Side-chain substitutions in a minibinder directed at a DUF7582 protein

The target was a DUF7582 domain-containing protein from an unclassified Monosporascus, and the sequence used may represent a single domain of it.

Target sequence: MHNGTVLVAAAANTQRKNPSRTCTSKDPGHDDPIPTYNRETLLTALHNVAAYINKRGGHVTIVAVGGAVNTIYLQSRATAHDIDFFNEFMTWKESEILLNGAKNALKHDKSLQKQWFNNRTIFFIPRDKRVMLTQEAFKQQDVMFSENGLTMLAAPWKYAFCCKVCRIAGESIHSARPYDLDDAVQYLYRYQYSLRWTSSNGTVIAQVNQKYRLLFKVTYDVIV

The site considered here was largely helical, comprising target residues from K158 to E171, L181 to Q192 and K211 to I223, together with K129. The binder was a helical miniprotein of 64 residues that initially had no reliably predicted position on the target.

Starting binder sequence: MSREERLVDAVLSYFENGGLPTDEQVDKAVENIKKKFPKVKPEGLRAVFIALREYVRRMQEEAQ

A model of the two together, with the target as the first chain:
């Protein structure tokens, strides 16, 4: 199915003024000083979205990209600017109730900006790629939030890593941020099990382990 | 394969076979990649190479 219907409905609900990046790991809303939200604030807001949807008999699954993955799931950053999401298999009705839930969360926490919850990424990724990424995220099954009404999966680690590398290397329309390198390394840690950095001749490349987080900290902090 | 994936694959290829590129090899690699990806910012790509080298070095030390 090649149909722009979900795009039109989602764009109408998420405000057309906020086009997403091709890699979508960049923090959106860079026009003004952008508030950031810690893990507790984001989880409370997500709880309110889940409760809103559940009260109406629904359940929506989304795929999250960007700093929210690092703040909520990996806990490698203290804060994130927003939750940027997609799911190419979401119905128009599911998209509507989800975005209404995000608007409702603003009533519960006035510190949240209007765009704290957005799907701007869909404007920068071809639909075929978004379908594939959604399928990969569902297969990857990194559940970063789950309550009645809402499930949130982390985006595919290779995609997240590629987005950060391209931003750092200047191959993105979005400017690099100070945390992009750390974010990229954290995504690489998760992706390594899939990379198989061994050559066809059996050369072993470093494997994923919990010390990756400590190694990165040691590299960039005083402990090195 | 997208242009983004090709850039990342090009970078990762310098770490295949367990090799750890020297600073000179990193500079050469950045130069070579910029020929194929002219919009690349050399200092940003260099930072990626250095971070990856530290990561690979650490993982190899722990595997050995």
């Amino acid at each position: 199915m090649h149909n722009g219907t979900v795009l039109v409905a989602a764009a109408a609900n998420t405000q057309r003024k906020n086009p997403s990046r091709t890699c979508t790991s960049k923090d959106p809303g860079h026009d003004d000083p952008i508030p950031t939200y810690n893990r507790e604030t984001l989880l409370t807001a997500l709880h309110n979205v889940a409760a809103y949807i559940n009260k109406r008999g629904g359940h929506v699954t989304i795929v999250a990209v960007g700093g929210a993955v690092n703040t909520i799931y990996l806990q490698s950053r203290a804060t994130a600017h927003d939750i940027d999401f997609f799911n190419e298999f979401m119905t128009w009705k599911e998209s509507e109730i989800l975005l209404n839930g995000a608007k409702n969360a603003l009533k519960h926490d006035k510190s949240l900006q209007k765009q704290w919850f957005n799907n701007r990424t869909i404007f920068f990724i071809p639909r075929d790629k978004r379908v594939m990424l959604t399928q990969e995220a569902f297969k990857q099954q990194d559940v970063m939030f789950s309550e009645n009404g809402l499930t949130m999966l982390a985006a595919p680690w290779k995609y997240a890593f590629c987005c950060k590398v391209c931003r750092i290397a200047g191959e993105s329309i979005h400017s690099a941020r100070p945390y992009d390198l750390d974010d990229a390394v954290q995504y690489l840690y998760r992706y390594q099990y899939s990379l198989r950095w061994t050559s066809s001749n059996g050369t072993v490349i470093a494997q994923v382990n919990q010390k990756y987080r400590l190694l990165f900290k040691v590299t960039y902090d005083v402990i090195v | 394969m997208s242009r983004e994936e090709r850039l990342v694959d090009a970078v990762l290829s310098y770490f295949e076979n367990g090799g750890l590129p020297t600073d000179e090899q990193v500079d050469k690699a950045v130069e070579n990649i910029k020929k194929k990806f002219p919009k690349v910012k050399p200092e940003g790509l260099r930072a990626v190479f250095i971070a990856l080298r530290e990561y690979v070095r650490r993982m190899q030390e722990e595997a050995q």

All structures and outcomes described here were computed by structure prediction, and none was measured. Each design was compared with the parent sequence, meaning the best design up to that point, and substitutions were carried forward only where stated.

1. G18Q performed about as well as the parent sequence in silico. This binder loop position gained a polar side chain, but neither version could be placed on the target with confidence, so there were no contacts to compare.

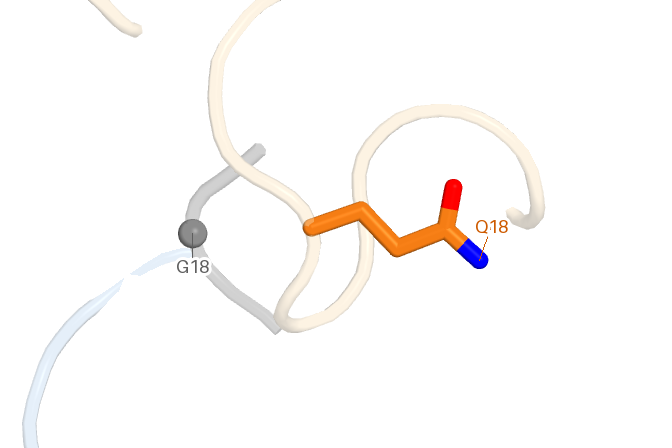
G18Q, with the old binder laid onto the new pose, the old side chain gray and the new one orange; target residues, blue in the close-ups, are too distant to be drawn here. Each close-up shows one of several predicted models, with close polar atoms joined by dashes; the description keeps to bonds found in a majority of the models.

2. R3M in helix 1, combined with G44D in helix 3, was computed to be unfavorable. The pair removed a positive charge and added a negative one, but the binding mode remained uncertain and no contact explained the decline.

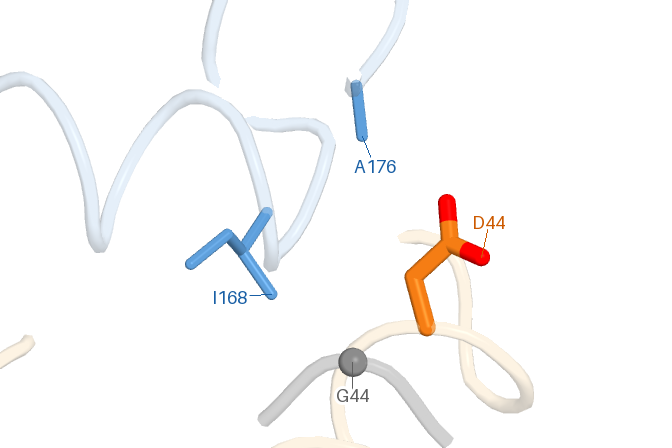
G44D, shown with target residues I168 and A176.

3. E4A and E62L together left the prediction essentially unchanged. Replacing these glutamates in helices 1 and 3 with nonpolar residues did not settle the binder's position on the target.

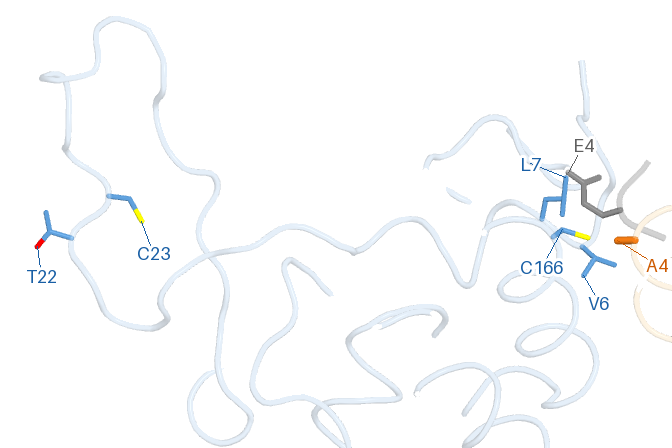
E4A, shown with target residues V6, L7, T22, C23 and C166.

4. M59R outperformed the parent sequence in silico and was carried forward. The binder now adopted a well-defined position, with R59 of helix 3 lying against target Y189. Arginine retains a long aliphatic stem but ends in a charged, hydrogen-bonding group, which may suit a tyrosine-bearing surface better than methionine does.

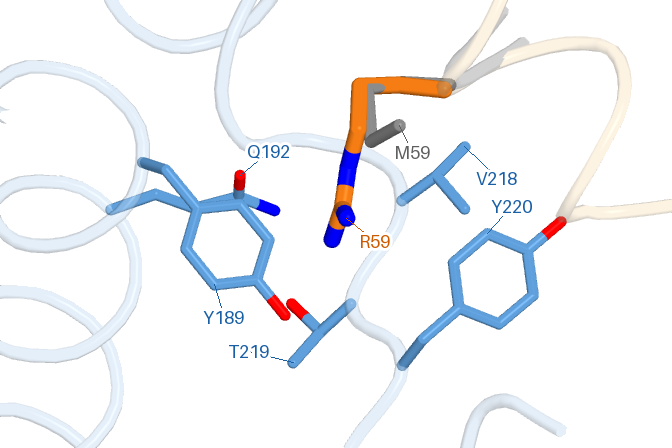
M59R, with the old binder laid onto the new pose, among target residues Y189, Q192, V218, T219 and Y220.

5. V8A with E61K was computed to be favorable, and both entered the parent sequence. In helix 1, V8 had contacted target F161, C162 and V165, whereas A8 kept F161 and C162. Binder L7 now reached V165 and binder L12 reached F161, although binder F37 lost target E171. The smaller residue may have let helix 1 sit better on this hydrophobic patch. Position 61 in helix 3 made no persistent contact in either form, but the two substitutions were not tested separately.

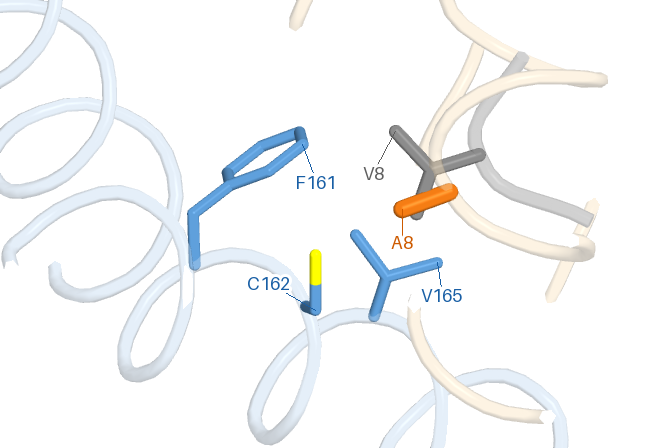
V8A, shown with target residues F161, C162 and V165.

6. L45I was neutral in silico and was not retained. Both isomers rested against target A169 from helix 3. New contacts between binder K41 and target A169, and between binder Y55 and target Q192, brought no net benefit.

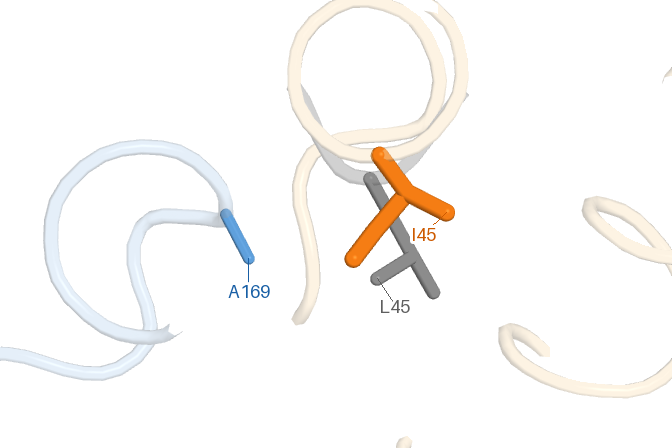
L45I, shown with target residue A169.

7. The design carrying V48E and L52V underperformed by a wide margin in silico. In helix 3, V48 had met target I168 and L52 had met target F161, but the variant could no longer be placed reliably. Burying a carboxylate among hydrophobic groups is costly, and valine has less reach than leucine, so either change could have been responsible.

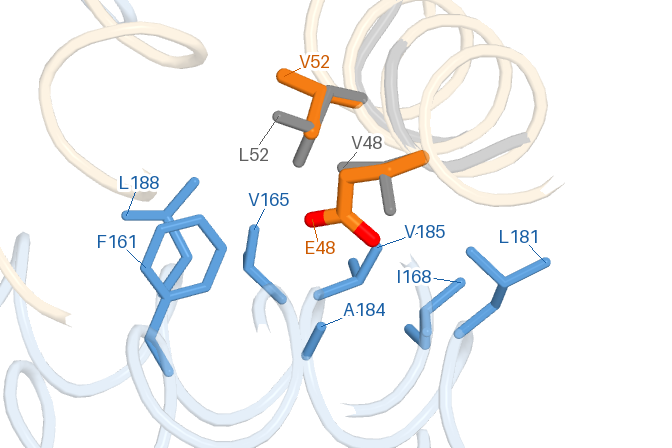
V48E and L52V, with the variant laid onto the earlier pose, among target residues including F161, V165, I168 and L181.

8. G44D, this time alone, was computed to be strongly unfavorable. G44 had only grazed target I168 and A169, yet with aspartate the defined binding mode disappeared. Helix 3 probably passed too close to these nonpolar residues to accommodate a charged side chain.

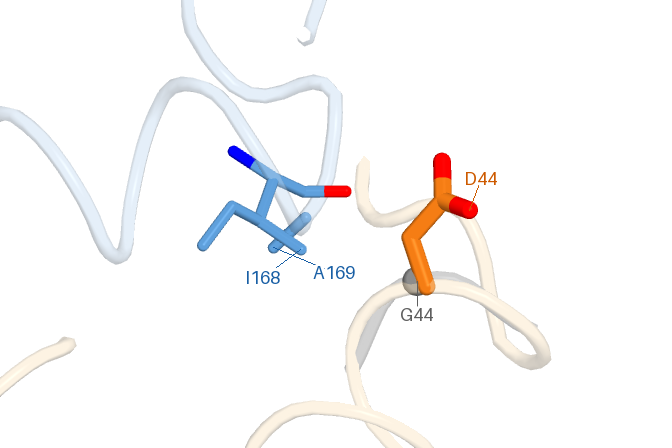
G44D, with the variant laid onto the earlier pose, beside target residues I168 and A169.

9. K41V with A51Y greatly underperformed the parent sequence in silico. Loop position 41 kept both its main-chain hydrogen bond to the backbone of target A169 and its contact with G170. In helix 3, A51 had touched target L181, whereas Y51 extended to D182 and V185 as well. The ring may have crowded the target helix despite adding contacts, although a cost from losing the lysine could not be excluded.

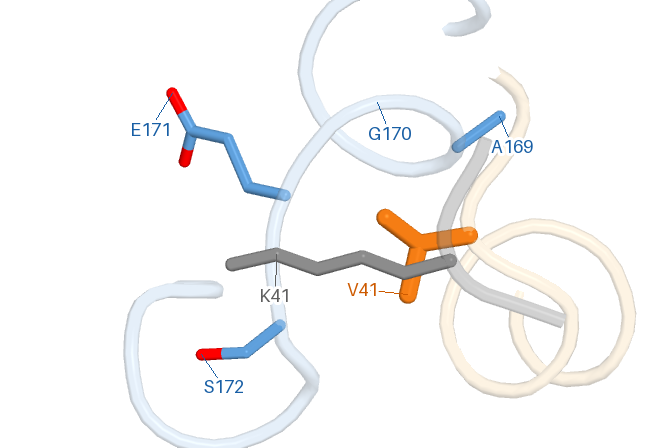
K41V, shown with target residues A169, G170, E171 and S172.

10. For G44L, the computed effect was strongly unfavorable. The glycine's light contact with target I168 and A169 gave way to an uncertain binder position. Since a hydrophobic residue fared as poorly as aspartate, lack of space seemed a better explanation than charge alone.

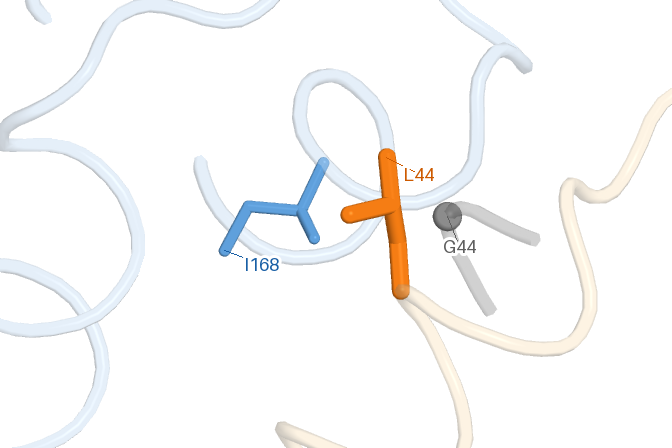
G44L, shown with target residue I168.

11. Y55A and A63Y, both in helix 3, together underperformed in silico. Like the tyrosine before it, A55 contacted target V185 and Y189, and its backbone also hydrogen-bonded to Y189, but the binder shifted. Position 63, previously without a stable partner, only brushed target R196. The shift may have reflected the space vacated by the Y55 ring, though neither substitution was isolated.

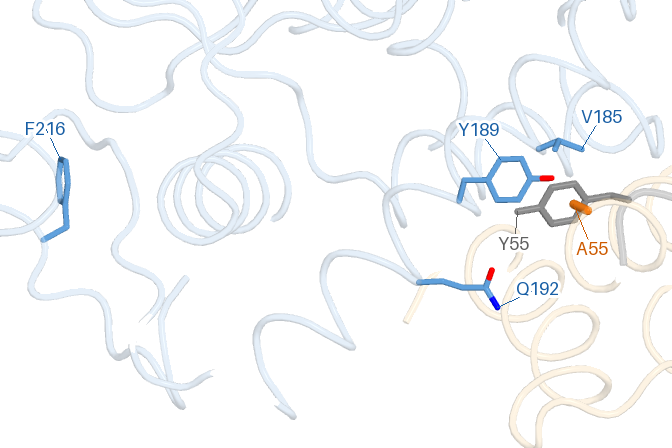
Y55A, shown with target residues V185, Y189, Q192 and F216.

12. Pairing L7N with Q60N was computed to be highly unfavorable, and no dependable binding mode remained. L7 in helix 1 had lain against target V165, C166 and E171, while Q60 in helix 3 had made only marginal contact with V218. Placing a polar amide on a mostly nonpolar patch at position 7 was the likelier cause, but this was not tested alone.

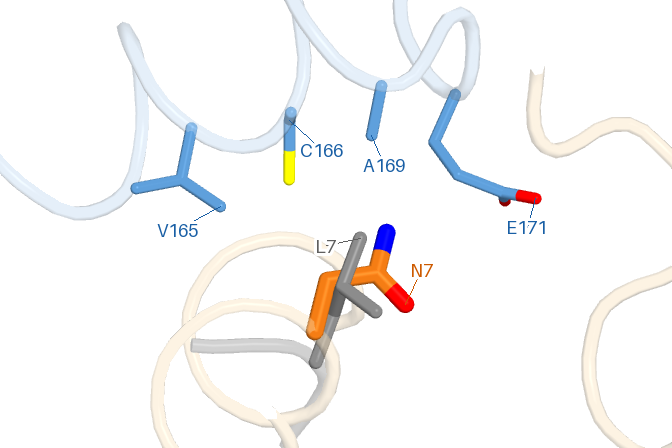
L7N, shown with target residues V165, C166, A169 and E171.

13. With E16D and G44A, the design fell far below the parent sequence in silico. The shorter acid at loop position 16 lost faint contacts with target K211 and L214. A44 pressed against target I168, and binder V48 gained target L181. The result was consistent with even a methyl group being too large at position 44, although E16D may have contributed.

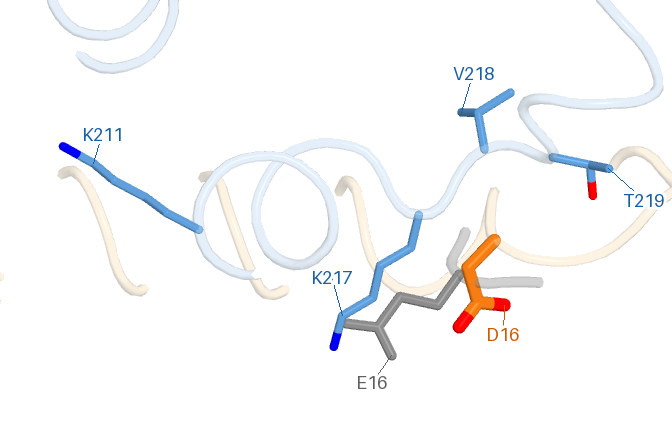
E16D, shown with target residues K211, K217, V218 and T219.

14. N17V underperformed in silico. Both residues only skimmed target L214, so the contacts did not explain the difference. The β-branched valine may have suited the conformation of this binder loop less well than asparagine.

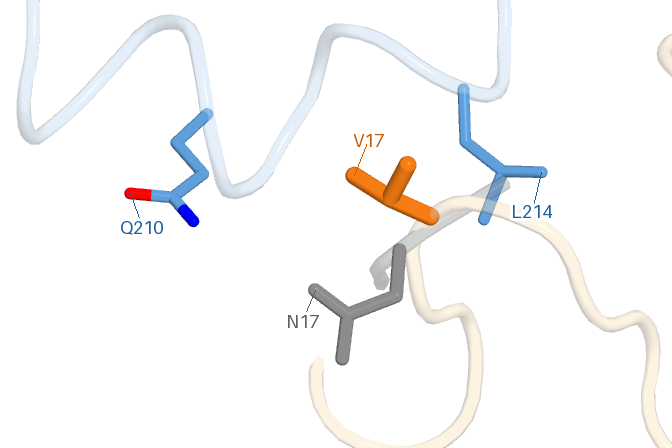
N17V, shown with target residues Q210 and L214.

15. V56A with Q64R outperformed the parent sequence in silico, and both were kept. In helix 3, V56 had scarcely reached target L215, whereas A56 sat against F216. Binder F15 also gained F216, and binder E16 closed on target K211 to form a salt bridge. The smaller side chain plausibly made room for the target's aromatic ring. The terminal residue 64 had no lasting contact before or after, but a contribution from its new charge remained possible.

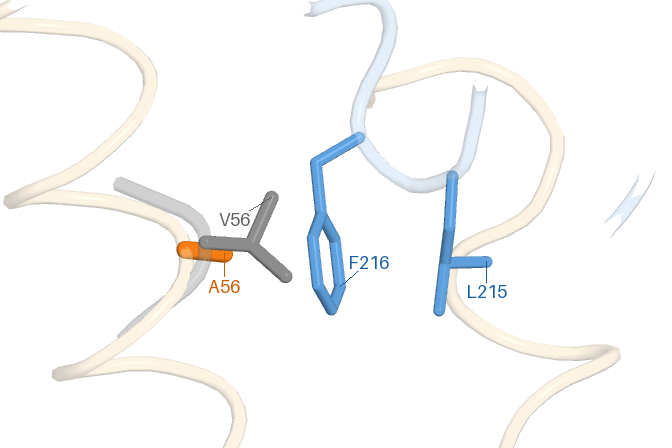
V56A, shown with target residues L215 and F216.

16. A63R was computed to be unfavorable. Near the end of helix 3, arginine preserved the alanine's contact with target V218 and added a hydrogen bond to the backbone of K217, so the contacts did not account for the decline. One possibility was charge repulsion from target K217 or from binder R59 and R64.

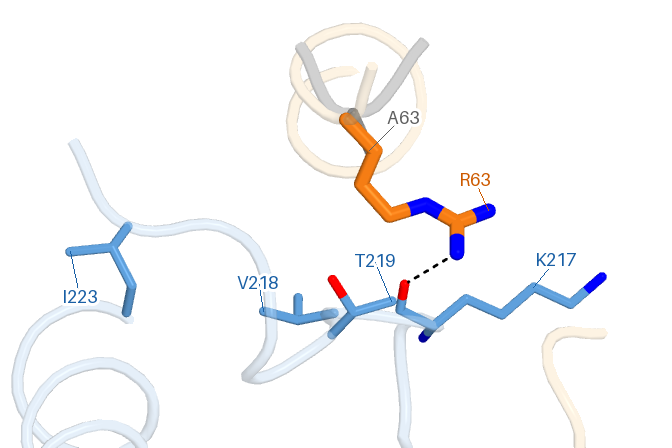
A63R, shown with target residues K217, V218, T219 and I223.

17. The combination of E4P and V40Y underperformed in silico. P4 retained the glutamate's contacts with target C162 and C166. Loop residue V40 had lightly touched target A169, while Y40 lay against both C166 and A169. Proline may have altered the start of helix 1, or tyrosine may have crowded the interface, but no lost contact pointed to either.

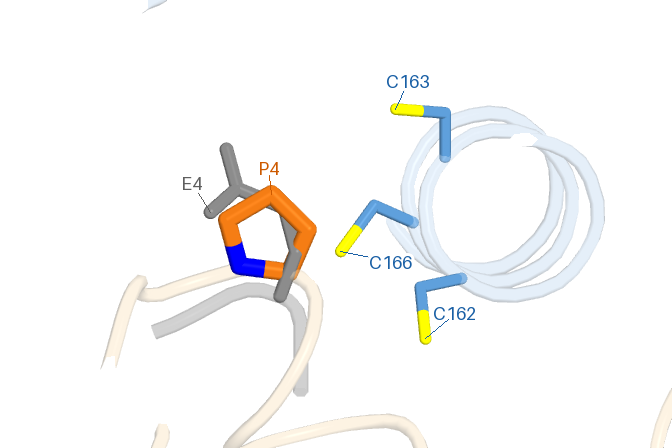
E4P, shown with target residues C162, C163 and C166.

18. S2E together with E5Y had an unfavorable computed effect. Loop position 2 lost its hydrogen bond to target K129, and position 5 in helix 1 exchanged a salt bridge with target K158 for packing against Y159 and C162. The binder moved, bringing its M1 to target Y159, its A8 to V165 and its D9 into a salt bridge with K158. Meanwhile, binder E16 lost its salt bridge to target K211, and binder Q60 its hydrogen bond to the F216 backbone. The lost polar interactions apparently outweighed the gains.

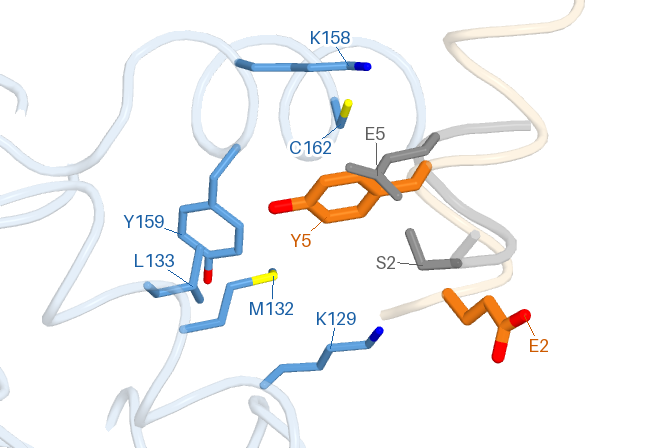
E5Y and S2E, shown with target residues including K129, K158, Y159 and C162.

The best design overall was design 15, which carried V8A, V56A, M59R, E61K and Q64R. It far outperformed the starting sequence in silico and had a confidently predicted interface.

Final binder sequence: MSREERLADAVLSYFENGGLPTDEQVDKAVENIKKKFPKVKPEGLRAVFIALREYARRRQKEAR

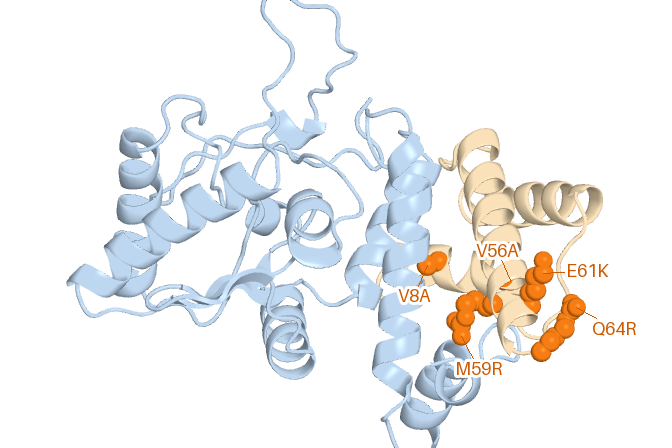
The whole final complex, with the target pale blue, the binder pale orange and the side chains that differ from the start as orange spheres.

Taken together, the predictions favored a binder that presented a closely fitting nonpolar face from helices 1 and 3. Binder L7, A8, L12 and L52 covered the target patch formed by F161, C162, V165 and C166, while L45 and V48 met target A169 and I168. Binder F15 and A56 contacted target F216, as did the ring of Y55, which also lay against V185, L188 and Y189 and hydrogen-bonded to Q192 and Y220. Small residues were preferred at several positions, most clearly glycine at 44 and, on the evidence of paired substitutions, alanine at 8, 51 and 56.

Around this core, the predictions favored arginine at 59, the only substitution shown to help on its own, which in the final model contacted target V218 and hydrogen-bonded to Y220. The favored interface also paired glutamates at 5 and 16 with target K158 and K211, serine at 2 with K129, glutamine at 60 with the F216 backbone, and the main chain at 41 with that of A169. The predictions argued against any side chain tried at 44, valine at 17 and arginine at 63 and, less certainly, against polar residues at 7 or 48, a large ring at 51 and removal of the ring at 55. Added contacts alone did not reliably improve predicted binding, which appeared to depend more on side chains fitting the space available.